Side-chain changes at the interface of a nanobody with antibiotic biosynthesis monooxygenase

This site on antibiotic biosynthesis monooxygenase combines a helical surface with an adjacent strand, and both mix nonpolar side chains with acidic and basic ones. A binder, here a 118-residue nanobody, therefore faces greasy and charged groups within a small area. All structures and changes in binding described here come from computation, and none from experiment.

Target sequence: MSSLKTTTAALATTLALGAGAILNGTEVHAAEPVETAAKVGLWVVLDAKSGKEEEVAKFLLGGRSVVEAEPGTTTWYAVRLSKTQFAIFDTFPNEAGRTAHLEGKVAAALMAKAPDMLQRPPSIEKIDVLAVKLSPSK

Starting nanobody sequence: QLQLVESGGGLVQAGGSLRLSCTASGSAIIMGWFRQGPGKEREFVASIGWSSGNTYYADSVKGRFTISRDNAKNTLYLQMNSLKSEDTAVYYCAALAVVNPRTIYMHWGKGTRVTVSS

The two are predicted to dock like this:
């Protein structure tokens, strides 16, 4: 029992990512800049009132330029799920970045506009980011 | 469950001042004030980030209203100066706060009435 578990753990520990990967991983920008920078996130769902769907879409489109000024926000996606339902998926390196965003201009503007354009208050969930892949940009 | 209790509303003459208070039963991320005037929809007045102290104001109240908080007392304030008849409304305290380990909701108080007479 324990010898099989130990063998399995040793193989998992030393699989292609063992000490060699750690040594190569010590180059911070090469190994884990995204993993370091995108650890936690938010999943936000917005249900538009009838007749307010395009107002919600416009609000989200305008949010990108505001979020660009947030150094603690690693990624920010605003998406449309259906005619009436929208979502925001964003990531942060840590709790401090997530809190700063929740106290920031986009979140304050959403709070301000929500009673007028949403059927119900925004659904906001704290999430853990398990994995990230970003393609290199030019 | 977060409870928000407003106080400080009342009757005041135009040009006068009034200070609203809102006591929260627990932690908030952001708190703010909304108002609903006669025959109008509820509108945003001001908000403050609880840890940062960053403030945001509706254009209609900038320069006249000041939002503040006392973290030790879990209390939000709205100092309203140079009041106009258009400021007559029920004022609601609101908060964005953690309800469950991962869930954040917007909470509302019951409101306090402000009447500005000319």
């Amino acid at each position: 029992m324990s010898s099989l578990k130990t063998t399995t753990a040793a193989l998992a520990t030393t699989l292609a990512l063992g000490a060699g990967a750690i040594l190569n991983g010590t180059e911070v920008h090469a190994a884990e800049p995204v993993e370091t920078a995108a650890k936690v996130g938010l999943w936000v769902v917005l249900d538009a009132k009838s007749g307010k769907e395009e107002e919600v879409a416009k609000f989200l489109l305008g949010g990108r330029s505001v979020v660009e000024a947030e150094p603690g926000t690693t990624t920010w996606y605003a998406v449309r799920l259906s005619k009436t339902q929208f979502a925001i998926f964003d990531t942060f390196p840590n709790e401090a970045g997530r809190t700063a965003h929740l106290e920031g201009k986009v979140a304050a503007a959403l709070m301000a506009k929500a009673p007028d354009m949403l059927q119900r208050p925004p659904s906001i969930e704290k999430i853990d980011v398990l994995a990230v892949k970003l393609s290199p940009s030019k | 469950q977060l409870q928000l209790v407003e106080s400080g509303g009342g009757l005041v003459q135009a040009g006068g001042s009034l200070r609203l208070s809102c006591t929260a039963s627990g932690s908030a991320i952001i708190m703010g004030w909304f108002r609903q005037g006669p025959g109008k929809e509820r509108e945003f007045v001001a908000s403050i980030g609880w840890s940062s102290g960053n403030t945001y104001y509706a254009d209609s109240v900038k320069g006249r209203f000041t939002i503040s908080r006392d973290n030790a007392k879990n209390t939000l304030y709205l100092q309203m100066n140079s009041l106009k008849s258009e400021d007559t409304a029920v004022y609601y305290c609101a908060a964005l706060a953690v309800v469950n380990p991962r869930t954040i909701y917007m909470h509302w108080g019951k409101g306090t009435r402000v009447t500005v007479s000319s």

Residues are numbered sequentially along each chain, without an antibody scheme. In the starting model, binder I29, I30, F34, F44, Y56, M106 and W108 rest against the target's helical stretch from L102 to P115, where binder S51 and S52 hydrogen bond to target E103. Binder R102, T103 and I104 run alongside the target strand. Each candidate is built from and compared with the working design, the best sequence up to that point.

The first candidate carries I30M, and the modelled interface improves. The methionine keeps the isoleucine's contacts with target A108 and M111 and also reaches target E103, suggesting that a longer, unbranched side chain follows the helical surface more closely. I30M enters the working design.

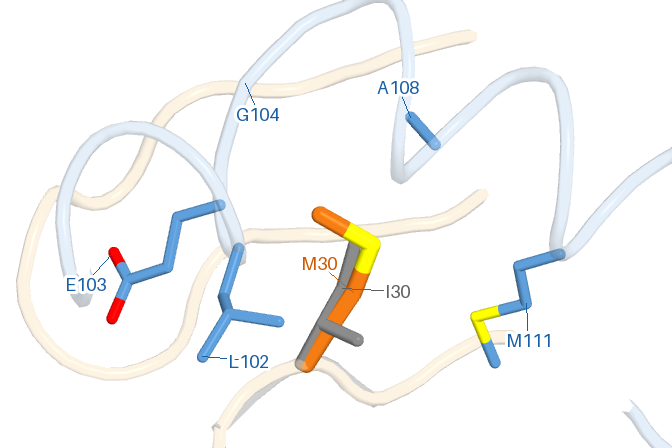
Binder mutation I30M, with the old side chain in gray, the new one in orange and target L102, E103, G104, A108 and M111 in blue. Only one of the repeated predictions is pictured each time, with dashes for its possible hydrogen bonds; the description keeps to bonds found in a majority of the models.

With S52T, predicted binding stays about the same. Threonine preserves the backbone and side-chain hydrogen bonds to target E103 and adds some packing against it, with no evident benefit from the extra methyl group. S52 is retained.

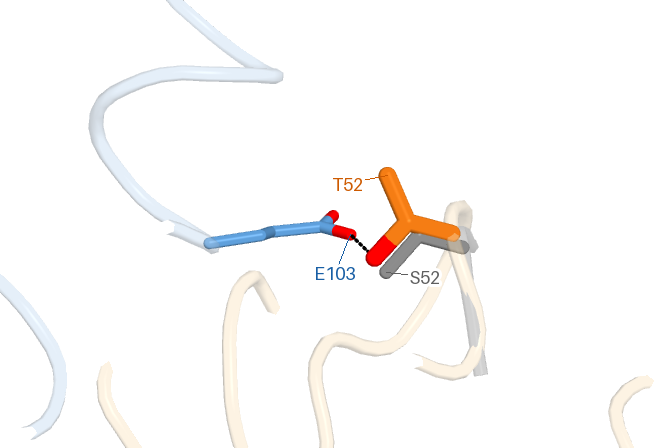
Binder mutation S52T beside target E103.

The A94P candidate is predicted to bind worse. At the base of the binder's third variable loop, alanine only grazes target M111, whereas proline presses against it. That added contact does not explain the loss; proline may instead strain the local backbone, since it restricts rotation and lacks an amide hydrogen. The mutation is dropped.

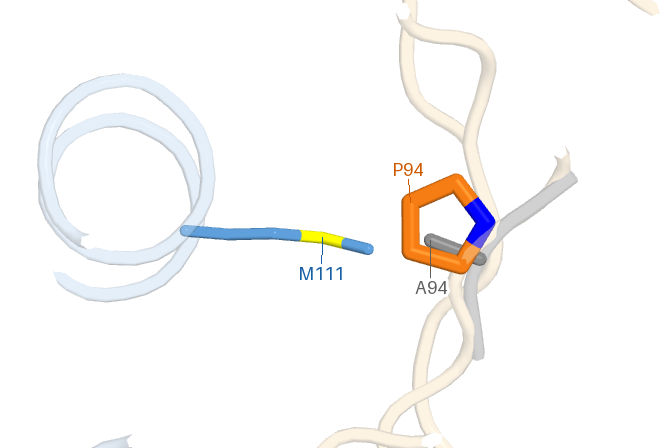
Binder mutation A94P near target M111.

With I104D, the modelled interface deteriorates sharply. The isoleucine sits among target L102, I124 and K126 and forms a backbone hydrogen bond with I124, while aspartate merely brushes target S123. Binder R102 also loses its hydrogen bonds to target K126 and its salt bridge to D128, and new packing by binder V98 and M106 does not compensate. A charge in this largely nonpolar setting probably unseats the pairing with the strand. I104 stays.

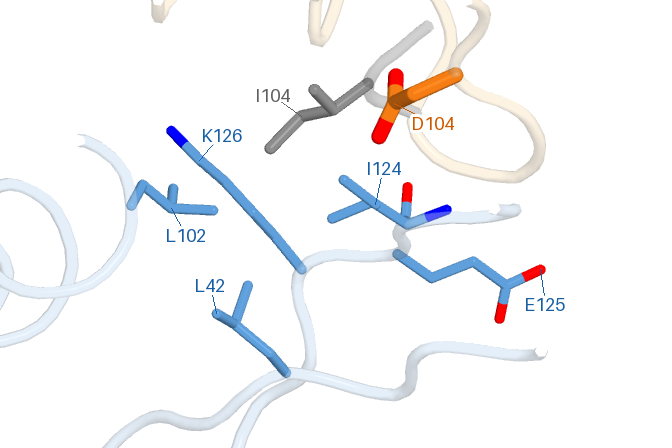
Binder mutation I104D with target L42, L102, I124, E125 and K126.

A candidate combining G49Y, S51Y and R102G is predicted to bind far worse. Before the change, binder G49 lies at the edge of target E103, S51 hydrogen bonds to that glutamate, and binder R102 engages target K126 and D128. Afterward, the nanobody cannot be placed reliably, so there are no new contacts to interpret. Crowding by the tyrosines and loss of the arginine are both plausible causes. None of the mutations is kept.

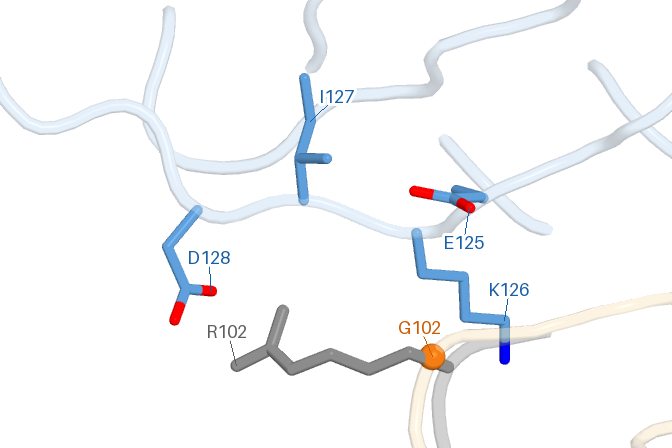
Binder mutation R102G with target E125, K126, I127 and D128.

Y56T makes little difference to predicted binding. The tyrosine hydrogen bonds to the backbone of target E103 and lies against K105 and A108, of which threonine reaches only K105. Contacts also rearrange elsewhere, including a new salt bridge from binder E41 to target K113, which may offset the losses. The working design keeps Y56.

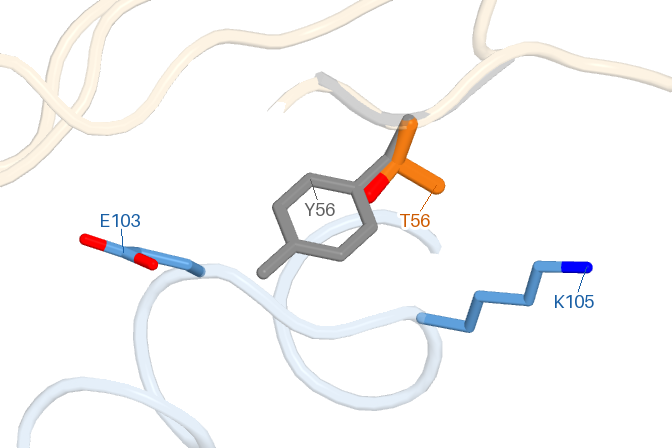
Binder mutation Y56T near target E103 and K105, with the old binder overlaid on the new pose.

Y56F, at the same position, leaves the modelled interface about as good as before. Phenylalanine gives up the hydrogen bond to target E103 but covers target G104, K105 and A108. Together, the two substitutions suggest that the tyrosine's hydrogen bond is dispensable. Y56 again remains.

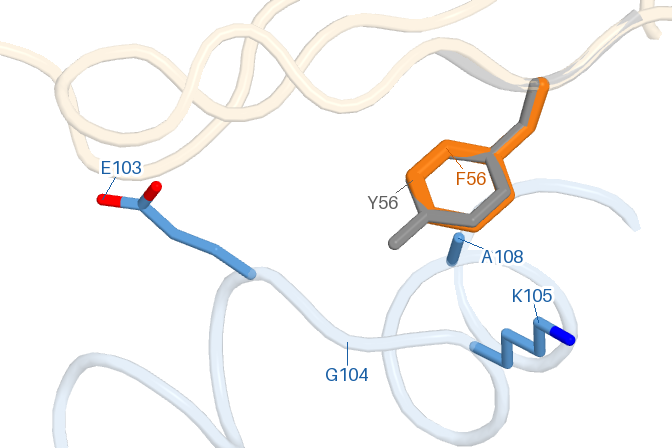
Binder mutation Y56F with target E103, G104, K105 and A108.

When G49V, Y105M and M106I are made together, the modelled interface improves. Binder V49 now rests on target E103, and I106 adds target P122 to the existing contact with M111, while M105 gives up the tyrosine's contact with target P121. Binder I29 and M30 spread onto target E103 and A107, respectively, although S52 loses its hydrogen bonds to E103 and S51 loses its backbone one. Broader packing may outweigh those polar losses, but no single mutation can be credited. All three are carried forward.

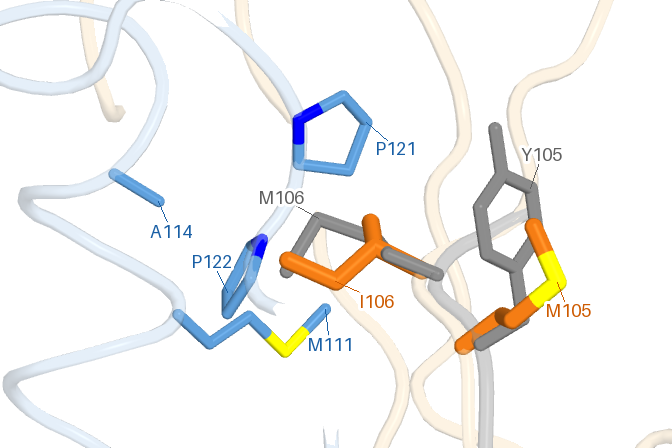
Binder mutations M106I and Y105M with target M111, A114, P121 and P122.

The candidate with S51D, A95D and I104L is predicted to bind far worse. Binder D51 loses the serine's hydrogen bond to target E103, D95 remains as marginal to target M111 as the alanine, and L104 reproduces the isoleucine's contacts. The nanobody shifts, separating binder F34 from target P115 and binder F44 from target A112. The new negative charges are likelier causes than the leucine, though this candidate cannot separate them. It is discarded.

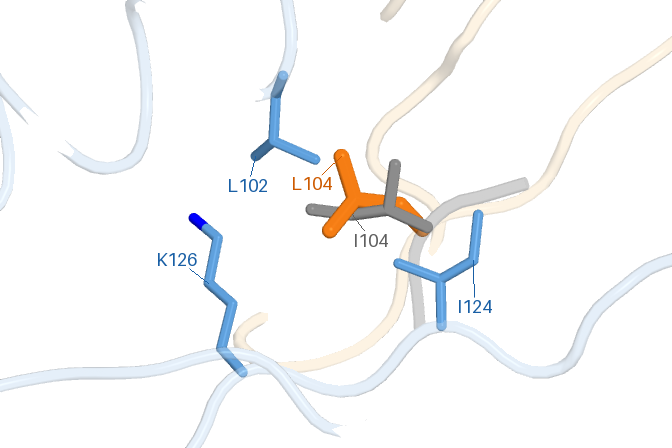
Binder mutation I104L with target L102, I124 and K126, the old binder being overlaid on the new pose.

M30N causes the modelled interface to deteriorate greatly. Methionine spans target E103, A107, A108 and M111, and asparagine trades all that packing for a hydrogen bond to the backbone of target L102. Taken with the isoleucine result, this suggests that the position needs both nonpolar character and reach. M30 is retained.

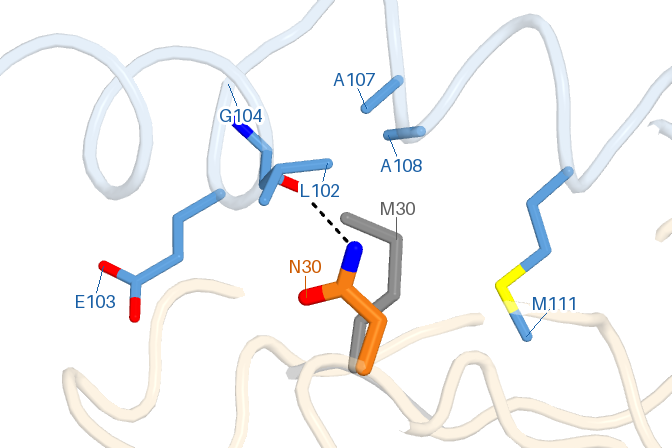
Binder mutation M30N with target L102, E103, A107, A108 and M111.

For T103K, predicted binding is essentially unchanged. Threonine lies against target E125 and hydrogen bonds to it, whereas lysine only skims target I124 and E125 and forms no salt bridge despite its complementary charge. This side chain appears to contribute little, and T103 stays.

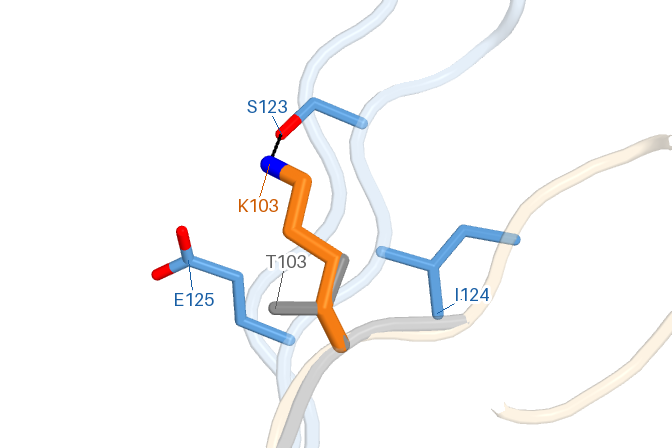
Binder mutation T103K beside target S123, I124 and E125.

Combining A95W, V98E and R102I gives a candidate predicted to bind worse. Binder E98 gains a salt bridge to target K126. Binder I102 keeps the backbone pairing with K126 but loses the arginine's additional hydrogen bond to it and the salt bridge to target D128. Binder W95, for all its bulk, still hardly meets target M111. Losing the arginine or accommodating the tryptophan may cost more than the new salt bridge returns. The set is not adopted.

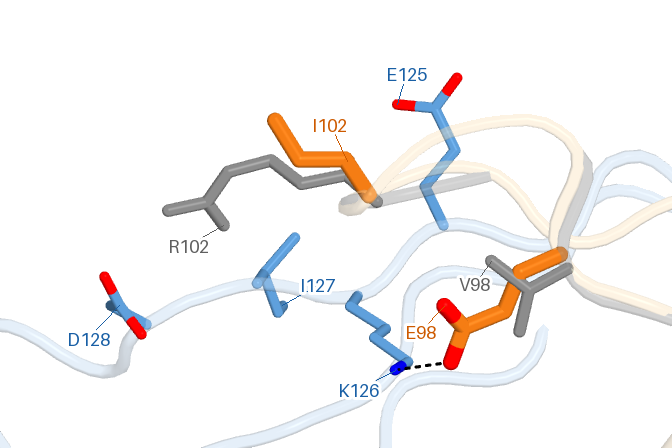
Binder mutations R102I and V98E with target E125, K126, I127 and D128.

The V98Y candidate is predicted to bind better. Valine scarcely reaches target K126, while tyrosine both lies against it and hydrogen bonds to it; binder M105 also settles onto target S123. A ring tipped with a hydroxyl plausibly suits lysine, which has a hydrocarbon stem and a charged end. V98Y joins the working design.

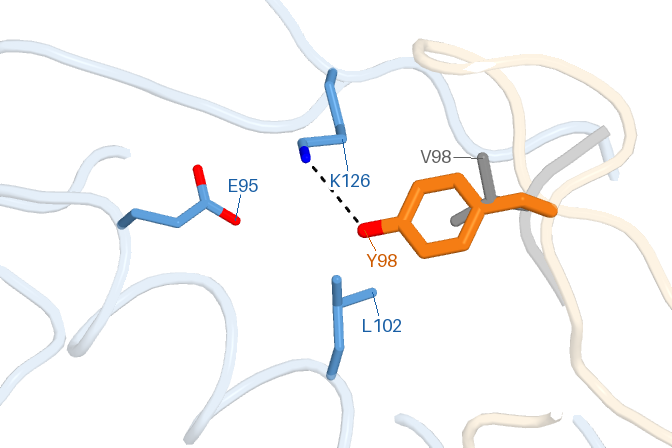
Binder mutation V98Y with target E95, L102 and K126.

With S51D alone, the modelled interface deteriorates severely. A hydrogen bond to target E103 gives way to two negative charges close together, making repulsion the likely cause. This mutation could thus account for much of the earlier loss with S51D, A95D and I104L, although the other two are not thereby shown to be harmless. S51 is kept.

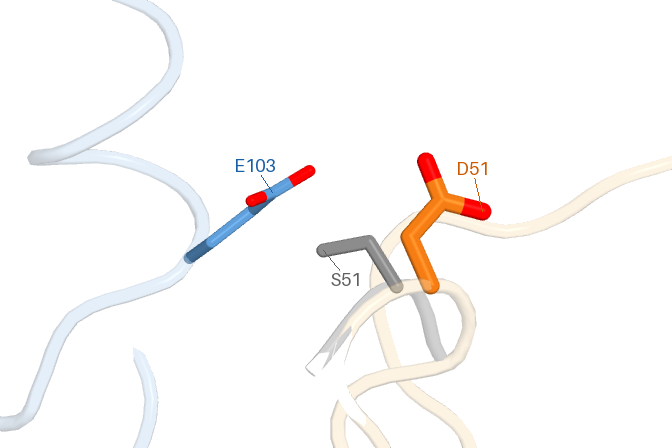
Binder mutation S51D beside target E103.

S51R leaves predicted binding roughly level. Arginine replaces the serine's hydrogen bond with packing and a salt bridge to target E103. The cost of ordering and desolvating a long, charged side chain may cancel the attraction, and the working design is unchanged.

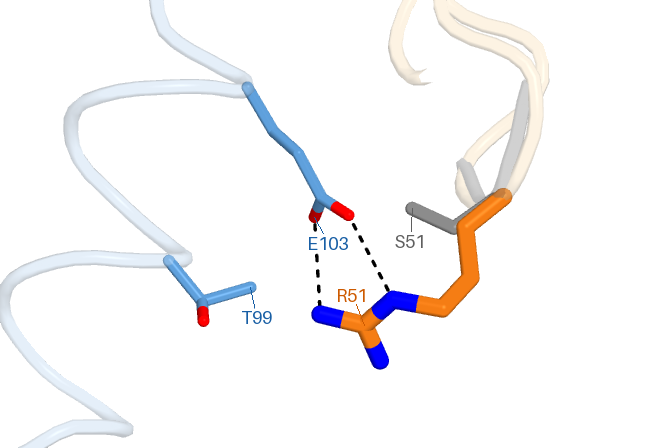
Binder mutation S51R with target T99 and E103.

The best design overall carries I30M, G49V, V98Y, Y105M and M106I. Its interface is modelled with confidence, and it is predicted to bind far better than the starting nanobody.

Final nanobody sequence: QLQLVESGGGLVQAGGSLRLSCTASGSAIMMGWFRQGPGKEREFVASIVWSSGNTYYADSVKGRFTISRDNAKNTLYLQMNSLKSEDTAVYYCAALAYVNPRTIMIHWGKGTRVTVSS

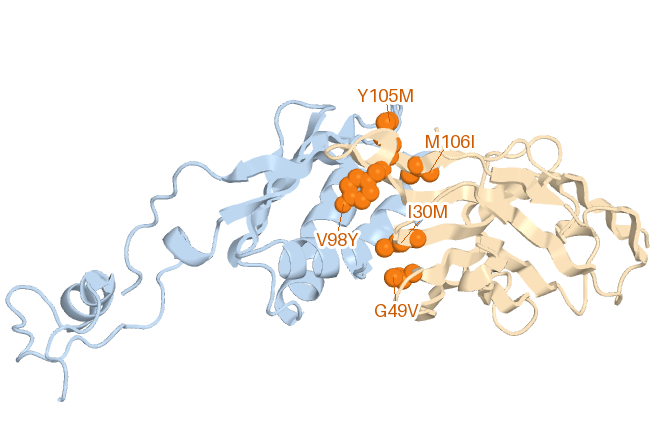
The whole final complex, with the target in pale blue, the binder in pale orange and side chains that differ from the start as orange spheres.

The predictions favor a binder that covers the target's helical surface with nonpolar side chains while pairing its backbone with the adjacent strand. On the helical side, this means a long hydrophobic residue such as methionine at binder position 30, with aromatics at 34, 44 and 108 lying around target M111, A112 and P115, although these were never varied. Binder V49, M105 and I106 are supported only as a group. Position 51 suits a hydrogen bond donor, neutral or positive, facing target E103.

Along the strand, the predictions favor a hydrophobic residue at binder position 104 and tyrosine at 98 against target K126. Arginine at 102, which reaches target D128, is probably worth keeping, though it was changed only in combinations. Binder positions 52, 56 and 103 tolerate the substitutions tried. The changes to avoid are aspartate at 51 or 104, a short polar residue at 30 and proline at 94.